# Editing a nanobody against a plant ubiquitin-like domain

The target, a ubiquitin-like domain-containing protein from flowering plants: MQAMYIRVKRNRTTYFIQCDPTETILQIKEKLYNLIDQPVNDQRLILMPAGDVLEDSKSLADQKVENDAVVALTLRKDDNAFEDVNIVRPNDFYQSHDSEGGANW

The starting nanobody: QVQLVESGGGLVQAGGSLRLSCAASRRTDSILGMAWFRQAPGKEREFVAYIRSSDDSTTYGDSVKGRFTISRDKGKNTVYLQMDSLKPEDTAVYYCSADVGEYFGDAFAIREYWGQGTQVTVSS

The two are predicted to dock like this:
């Protein structure tokens, strides 16, 4: 399968998550748990700009999540609700992902 | 932590000019680029200009092309916005931002830092 990455955005931070189109959203959330210490059940991933909530059991490919996609991360604020999407800057001006996270930094 | 401080805002007549400055409070080699945004009352924040640190390439919002120029002092963490041919529609709070790259375990992340803004008012 072809390697890919997604841009997971929350507040003022963008995480570049390397992945494979056959991975499920649950697997992506497990990667995020390992990175930012937020339990999987507290995570909601939303494909931008359309706003579709991504389903844990489906793959990236099944949900049309393509390379370089922007995915919003919102965290559960209590048992009943998640925070609202808060992406302060809608456009990115830095280069697409590379293996070192930016050769000309 | 990077702190950004904007300056140079004020009141100016239509057709006039202003020069905004934004200084980063601390040196960091991880600043990837710096930008100006603006927000008028009741409107969403709008992209104005960006300059990439590595090669000084620039990008402008459509509404300001040809009138605004972003630049920086090499070796200093300071960016400037020269605003010419100002219009009342340019009235807004202007915000400076900086993209700072960092490694987060095995992942790369970019963090946005924002200043508190400087008011620009263009009267007719």
């Amino acid at each position: 399968m072809q390697a890919m990455y997604i841009r997971v955005k929350r507040n003022r931070t963008t995480y570049f998550i390397q992945c494979d189109p056959t991975e499920t959203i649950l697997q992506i959330k497990e990667k995020l748990y390992n990175l930012i210490d937020q339990p999987v059940n507290d995570q909601r991933l939303i494909l931008m700009p359309a706003g579709d909530v991504l389903e844990d059991s489906k793959s990236l490919a099944d949900q049309k999540v393509e390379n370089d996609a922007v995915v919003a991360l919102t965290l559960r604020k209590d048992d009943n609700a998640f925070e609202d999407v808060n992406i302060v800057r809608p456009n990115d001006f830095y280069q697409s992902h590379d293996s070192e996270g930016g050769a000309n930094w | 932590q990077v702190q950004l401080v904007e300056s140079g805002g004020g009141l100016v007549q239509a057709g006039g000019s202003l020069r905004l400055s934004c200084a980063a409070s601390r040196r960091t080699d991880s600043i990837l680029g710096m930008a100006w945004f603006r927000q008028a009352p009741g409107k969403e924040r709008e992209f104005v200009a960006y300059i990439r640190s590595s090669d000084d390439s620039t990008t402008y919002g459509d509404s300001v092309k040809g009138r605004f120029t972003i630049s920086r002092d090499k070796g200093k963490n300071t960016v400037y916005l020269q605003m010419d041919s100002l219009k009342p529609e340019d009235t807004a709070v202007y915000y400076c931002s900086a993209d700072v790259g960092e490694y987060f375990g095995d992942a790369f992340a970019i963090r946005e830092y924002w200043g508190q803004g400087t008011q620009v008012t263009v009267s007719s």

Residues are numbered sequentially along each chain, not by an antibody scheme. The nanobody's CDR3 pairs backbone to backbone with target Arg12, Thr14 and Phe16, along a strand edge, and reaches helical Leu35. Framework, CDR2 and CDR3 side chains meet a target loop carrying Arg89, Phe93 and Tyr94.

All structures and outcomes here are computed, with a predicted interface score standing in for experiment. The starting design is the initial running best.

## Tyr50Lys + Asp99Lys

Binder Tyr50, in CDR2, packs against target Phe93, while CDR3's Asp99 forms a salt bridge with target Arg89 and touches Tyr94. The mutant is far inferior by the score. No reliable pose emerges, perhaps because one lysine faces a like charge and the other replaces an aromatic contact.

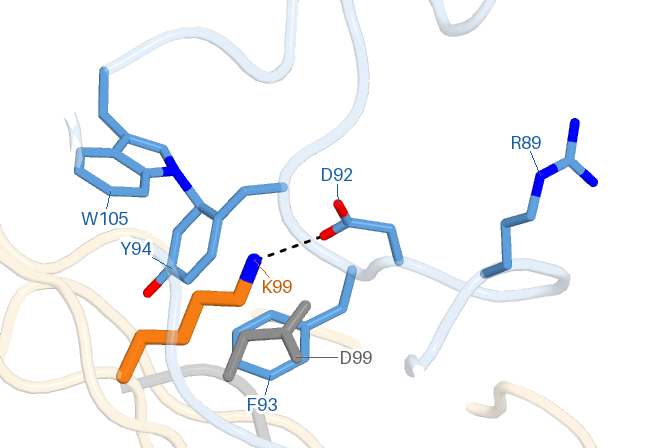
Asp99Lys near target Arg89, Phe93 and Tyr94, with the old side chain gray, the new one orange and target residues blue. These views use one predicted model apiece and draw its polar contacts as dashes; a bond that most other predictions lack is treated as absent in the text.

## Tyr50Lys + Asp99Leu

The same binder residues, facing target Phe93 and Arg89, change again, with position 99 now neutral. This mutant underperforms heavily in silico, and its placement is uncertain. Avoiding repulsion at 99 is apparently not enough.

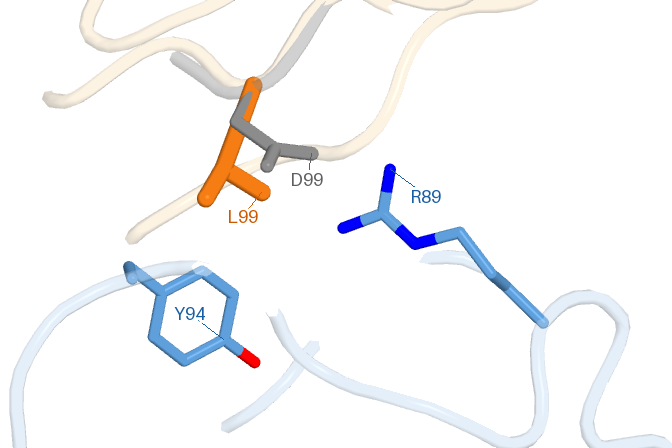
Asp99Leu, laid onto the earlier pose, beside target Arg89 and Tyr94.

## Tyr50Phe + Ile110Glu

Tyr50 loses its hydroxyl beside target Phe93. CDR3's Ile110 pairs with the backbone of target Thr14 and packs against Phe16 and Tyr94. By the score, the result is much inferior. Phe50 touches both Phe93 and Tyr94, but Glu110 loses Tyr94. A carboxylate probably fits poorly between aromatic rings.

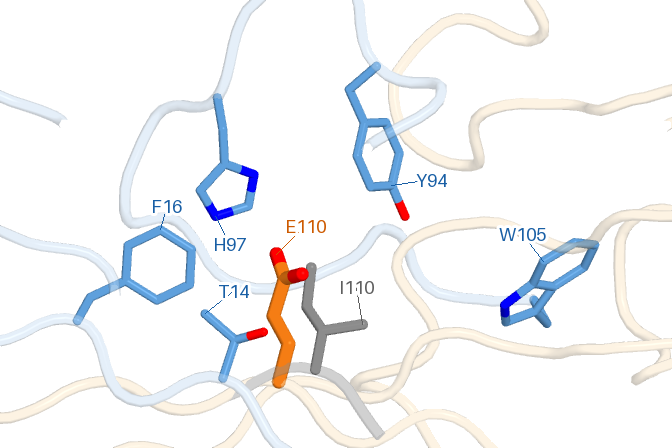
Ile110Glu with target Thr14, Phe16 and Tyr94.

## Arg111Val + Glu112Met

In CDR3, Arg111 grazes target Arg12 and Thr13, while Glu112 pairs with Arg12's backbone and forms a salt bridge with Arg89. The mutant underperforms in silico. Val111 rests on Thr13 and Met112 on target Val88 and Arg89, but this packing seemingly cannot replace the salt bridge.

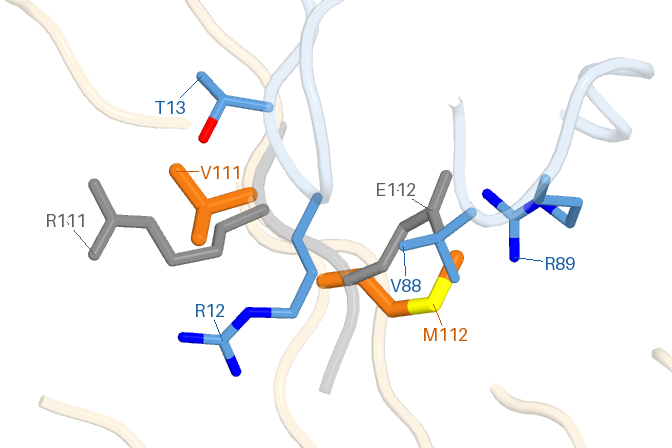
Arg111Val + Glu112Met with target Arg12, Thr13, Val88 and Arg89.

## Ser97Asp + Glu112Gln

CDR3's Ser97 only brushes target Arg89, Glu112's ionic partner. Shifting the charge from 112 to 97 proves inferior by the score. Asp97 makes its own bridge to Arg89, while Gln112 has none and binder Trp114 loses that arginine. Where the acid sits appears to matter.

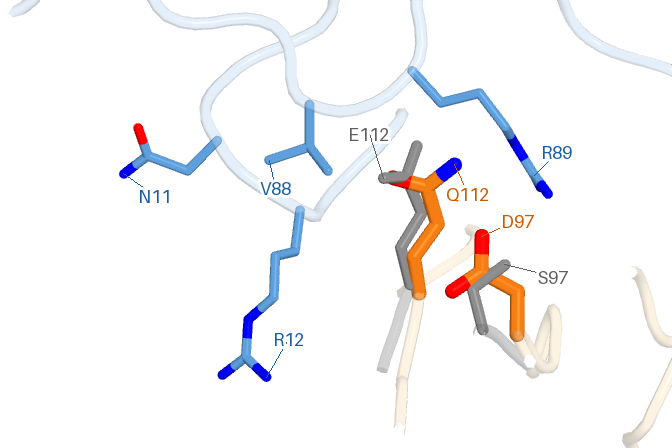
Ser97Asp + Glu112Gln with target Arg12, Val88 and Arg89.

## Leu32Phe + Phe108Leu

CDR1's Leu32 has no stable partner, and CDR3's Phe108 meets target Phe16 through both backbone and side chain. The mutant scores about level with the running best and is not kept. Leu108 preserves both interactions, suggesting that a ring is dispensable there. Phe32 reaches target Tyr94, Asp98 and Ser99 without net benefit.

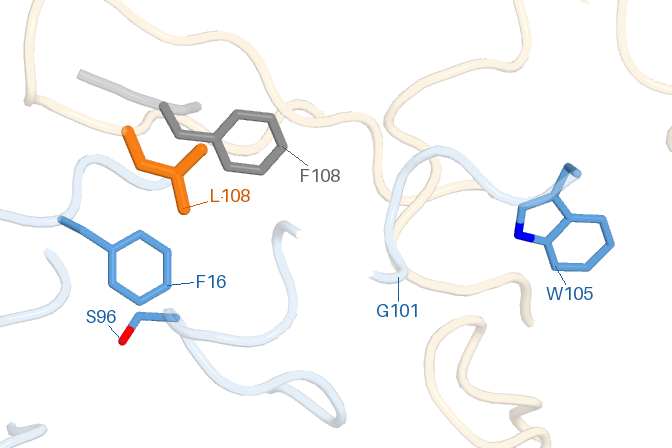
Phe108Leu near target Phe16 and Trp105.

## Arg52Tyr + Phe104Trp

CDR2's Arg52 skims target Phe93 and Gln95, and CDR3's Phe104 lies against Leu35. Performance in silico is essentially unchanged, so the running best stays. The pose shifts, Tyr52 remains peripheral, and Trp104 adds target Tyr15 and Ile36. The contacts do not explain why this brings no gain.

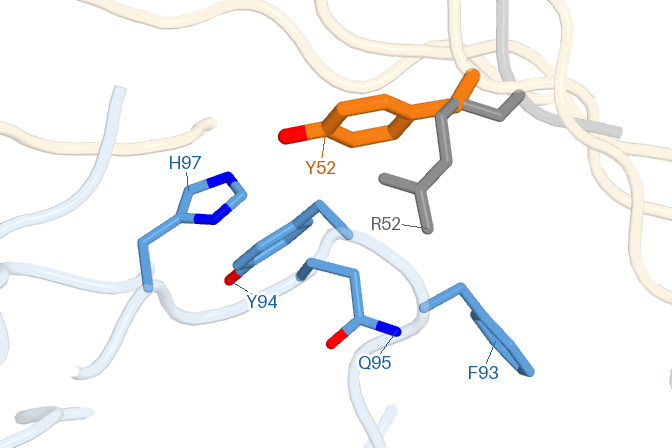
Arg52Tyr near target Phe93, Tyr94, Gln95 and His97.

## Arg52Tyr + Glu112Asp

The edit at lightly engaged Arg52 returns, alongside a shortening of Glu112, which bridges to target Arg89. The pair underperforms by a wide margin in silico, without a dependable pose. Since Tyr52 was tolerated in another pairing, aspartate's shorter reach is the likelier cause.

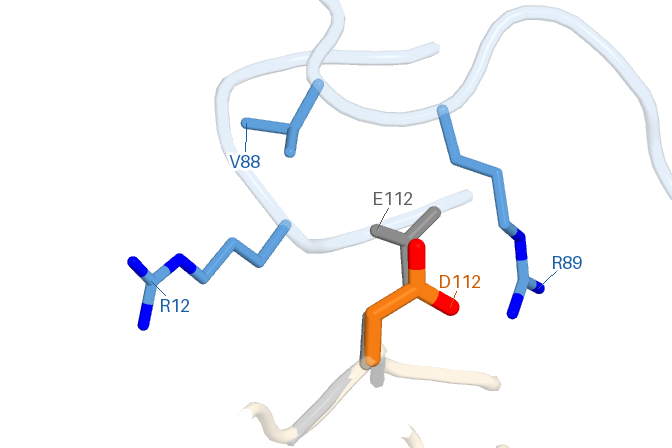
Glu112Asp, laid onto the earlier pose, with target Arg12, Val88 and Arg89.

## Leu32Tyr + Asp99Trp

Aromatics replace the unengaged Leu32 and Asp99, a partner of target Arg89 and Tyr94. The score marks this mutant as far inferior. Tyr32 finds target Gly101 and Gly102, and Trp99 keeps Tyr94. However, the bridge from 99 disappears and binder Glu112 and Trp114 stop packing against Arg89, suggesting wider disruption around the arginine.

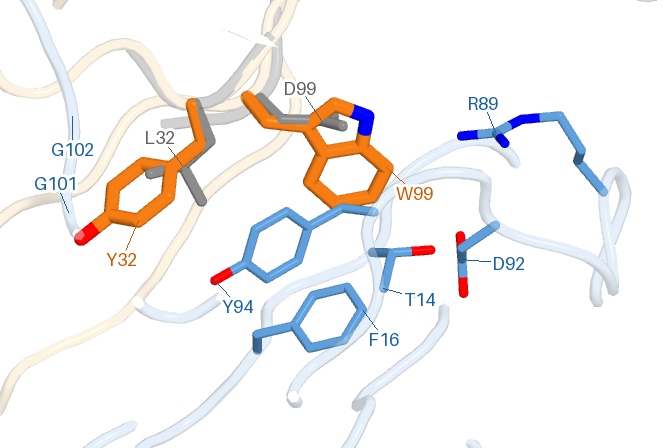
Leu32Tyr + Asp99Trp near target Arg89, Tyr94, Gly101 and Gly102, with the old binder laid onto the new pose.

## Ser97Phe + Asp99Phe

Both residues face target Arg89, Ser97 loosely and Asp99 through a salt bridge. In silico, the mutant underperforms badly. Phe97 finds no lasting partner, and Phe99 touches target Phe93 and Tyr94. Binder Glu112 also loses its bridge, so Arg89 probably lacks the countercharge it needs.

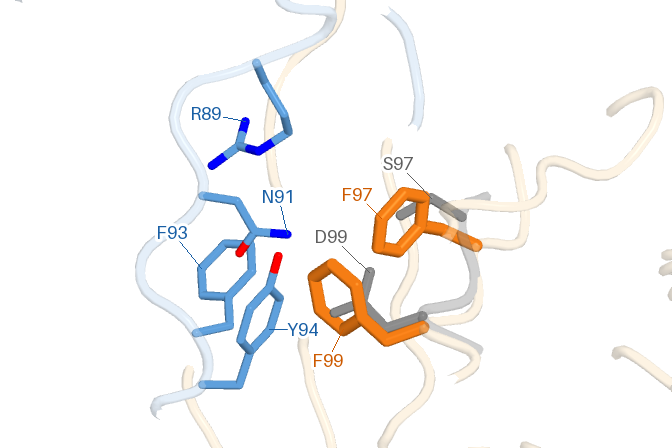
Ser97Phe + Asp99Phe with target Arg89, Asn91, Phe93 and Tyr94.

## Tyr50Phe + Tyr103Ile

Tyr50 lies against target Phe93, and CDR3's Tyr103 against Glu100. This mutant is superior by the score and becomes the running best, carrying both edits forward. Phe50 spans Phe93 and Tyr94, and Ile103 touches target Ser99. Binder Leu32 and Gly33 also engage Tyr94, while Ile31 hydrogen-bonds to target Trp105.

Closer enclosure of Tyr94 may explain the gain, though neither edit is isolated. The result also points to Glu110 as the liability in the earlier Phe50 mutant.

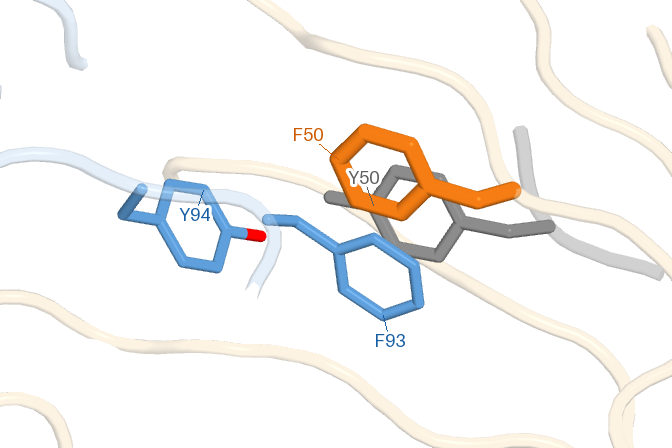
Tyr50Phe beside target Phe93 and Tyr94.

## Arg27Ser + Ile110Gly

CDR1's Arg27 hardly contacts target Trp105, whereas Ile110 packs against Phe16 and Tyr94. The mutant is greatly inferior by the score, and no trustworthy complex is predicted. Glycine removes a hydrophobic side chain and probably loosens the strand pairing too.

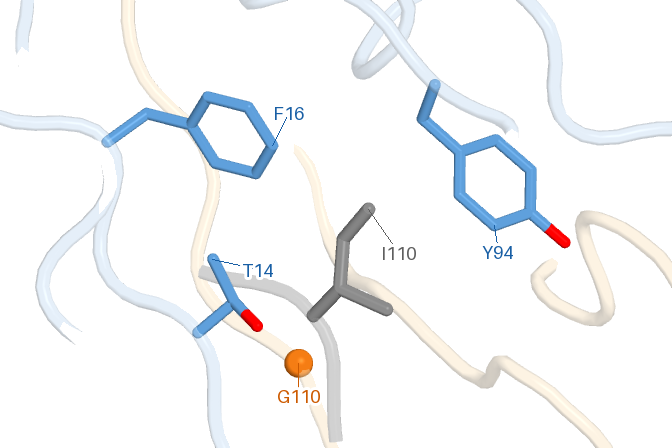
Ile110Gly, laid onto the earlier pose, with target Thr14, Phe16 and Tyr94.

## Ile103Val + Ile110Val

Ile103, touching target Ser99, and Ile110, touching Phe16 and Tyr94, each lose one carbon. The trimmed design underperforms in silico. Val110 keeps its partners, but Val103 disengages and binder Gly33 loses its hydrogen bond to Tyr94. Looser packing at either position could be responsible.

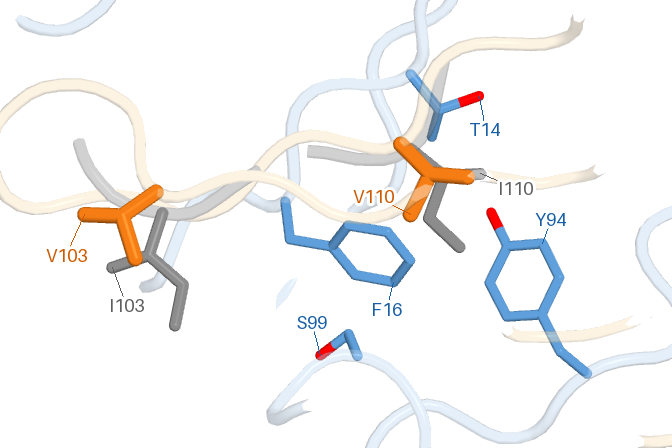
Ile103Val + Ile110Val with target Thr14, Phe16, Tyr94 and Ser99.

## Phe108Ala + Glu112Asp

Phe108 now touches target Phe16, Asp98 and Ser99, and Glu112 still bridges to Arg89. Shortening both is far inferior by the score, leaving the pose unresolved. Alanine may be too small where leucine sufficed, but Asp112, seen in an earlier steep drop, could account for this one.

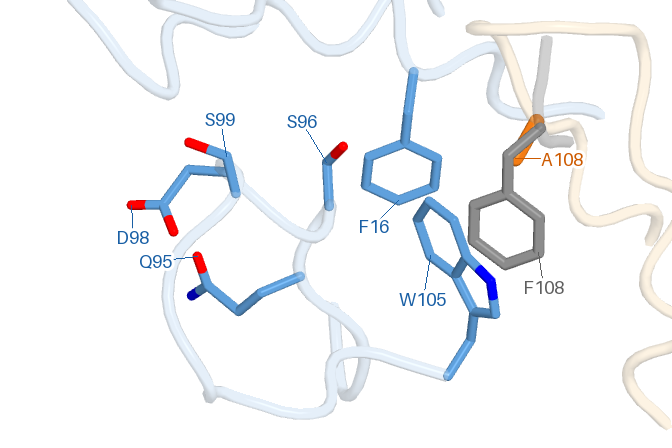
Phe108Ala near target Phe16, Asp98, Ser99 and Trp105.

## Met34Ser + Phe50Lys

CDR1's Met34 contacts target Trp105, and Phe50 covers Phe93 and Tyr94. The mutant underperforms severely in silico. In a shifted pose, Ser34 makes only glancing contact, while Lys50 meets Phe93 and Trp105 but loses Tyr94. Lysine's charge probably suits this aromatic patch poorly.

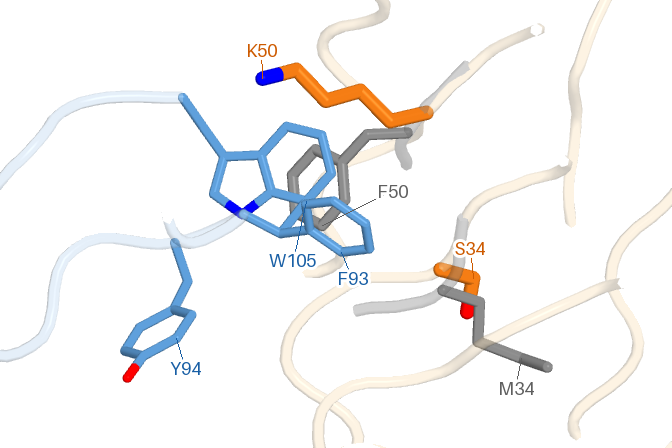
Met34Ser + Phe50Lys with target Phe93, Tyr94 and Trp105.

## Ile31Phe + Arg111Glu

CDR1's Ile31 packs against and hydrogen-bonds to target Trp105, while Arg111 grazes Arg12 and Thr13. The mutant outperforms the running best in silico and replaces it, with both edits retained. Glu111 hydrogen-bonds to Thr13 and removes a positive charge near Arg12, which plausibly helps. Phe31 has no persistent contact, and binder Phe108 picks up Trp105. The two edits' contributions cannot be separated.

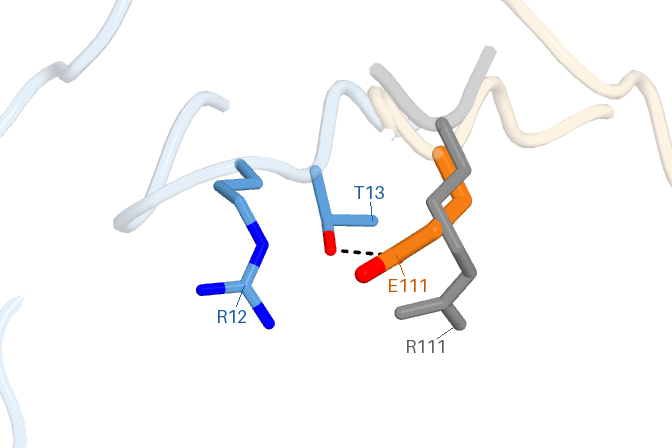
Arg111Glu beside target Arg12 and Thr13.

## Arg52Asn + Glu112Lys

Arg52 now hydrogen-bonds to target Phe93's backbone and forms a salt bridge with Asp98, while Glu112 bridges to Arg89. By the score, the mutant is vastly inferior. The pose moves, Asn52 loses both partners, and Lys112 keeps only its backbone pairing. Binder Asp99 also releases Arg89, consistent with lysine repelling the arginine.

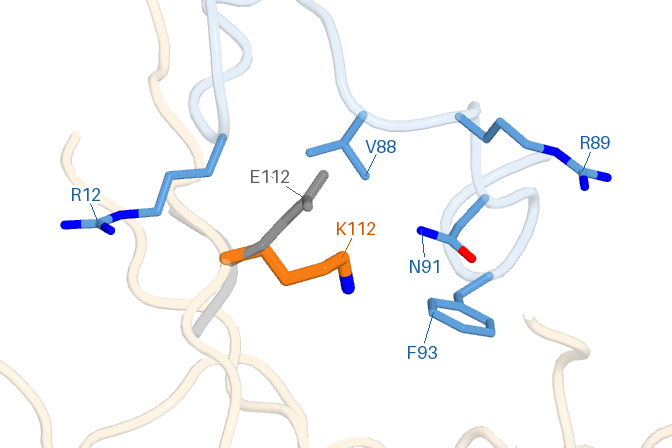
Glu112Lys with target Arg12, Val88 and Arg89.

## Gly33Arg + Asp99Val

CDR1's Gly33 hydrogen-bonds through its backbone to target Tyr94. Asp99 now hydrogen-bonds to Tyr94 too, besides bridging to Arg89. A large underperformance in silico follows. The binder shifts, with Arg33 against Phe93 and Tyr94, and Val99 against Tyr94. Losing the polar links probably outweighs this packing.

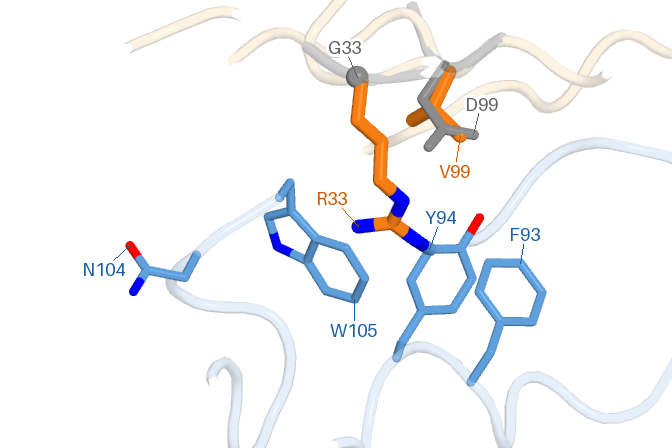
Gly33Arg + Asp99Val near target Phe93, Tyr94 and Trp105, with the old binder laid onto the new pose.

## Asp99Leu + Glu111Arg

Asp99 links target Arg89 and Tyr94, and Glu111 hydrogen-bonds to Thr13. Replacing both acids is far inferior by the score. In the altered pose, Leu99 touches target Phe93 and Tyr94, while Arg111 merely skirts Arg12 and Thr13. Earlier running bests tolerated Arg111, so the missing aspartate is the stronger suspect.

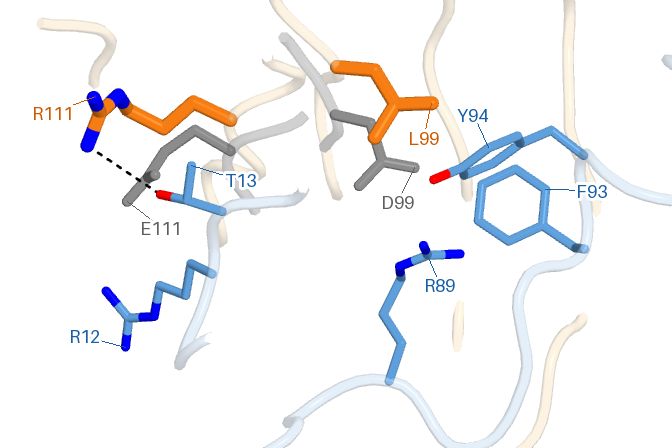
Asp99Leu + Glu111Arg with target Arg12, Thr13, Arg89 and Tyr94.

## The resulting design

The overall best carries Ile31Phe + Tyr50Phe + Tyr103Ile + Arg111Glu. It far outperforms the start in silico, and its interface is predicted with confidence.

Its sequence: QVQLVESGGGLVQAGGSLRLSCAASRRTDSFLGMAWFRQAPGKEREFVAFIRSSDDSTTYGDSVKGRFTISRDKGKNTVYLQMDSLKPEDTAVYYCSADVGEIFGDAFAIEEYWGQGTQVTVSS

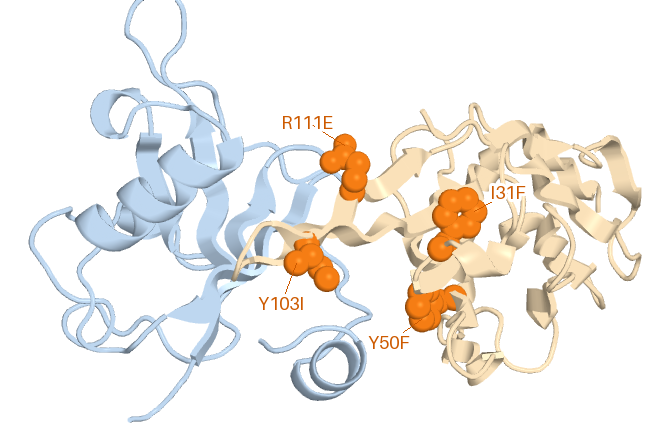
The final complex, with the target pale blue, the binder pale orange and side chains that differ from the start as orange spheres.

## What this target wants

The predictions favor two acids around target Arg89: aspartate at binder 99 and glutamate at 112. Every mutant replacing either underperforms, though always with a second edit present. Framework Phe37 and Trp114 pack against the same arginine.

Along the target's strand, they favor backbone pairing from binder 108, 110 and 112, with a sizeable hydrophobe at 108 and isoleucine at 110. Glutamate at 111 appears to suit target Thr13, and binder Phe104 and Ala107 cover Leu35.

Around target Phe93 and Tyr94, the favored arrangement has an aromatic at binder 50, supported by Phe47, Leu32 and Gly33's backbone, with Arg52 reaching target Asp98. Phe31 and Ile103 arrive in improved mutants, but their individual value is unknown.

The predictions argue against lysine at 50, 99 or 112, a shortened or neutral residue at 112, and glycine or glutamate at 110. They also discourage trading either salt bridge to Arg89 for hydrophobic bulk.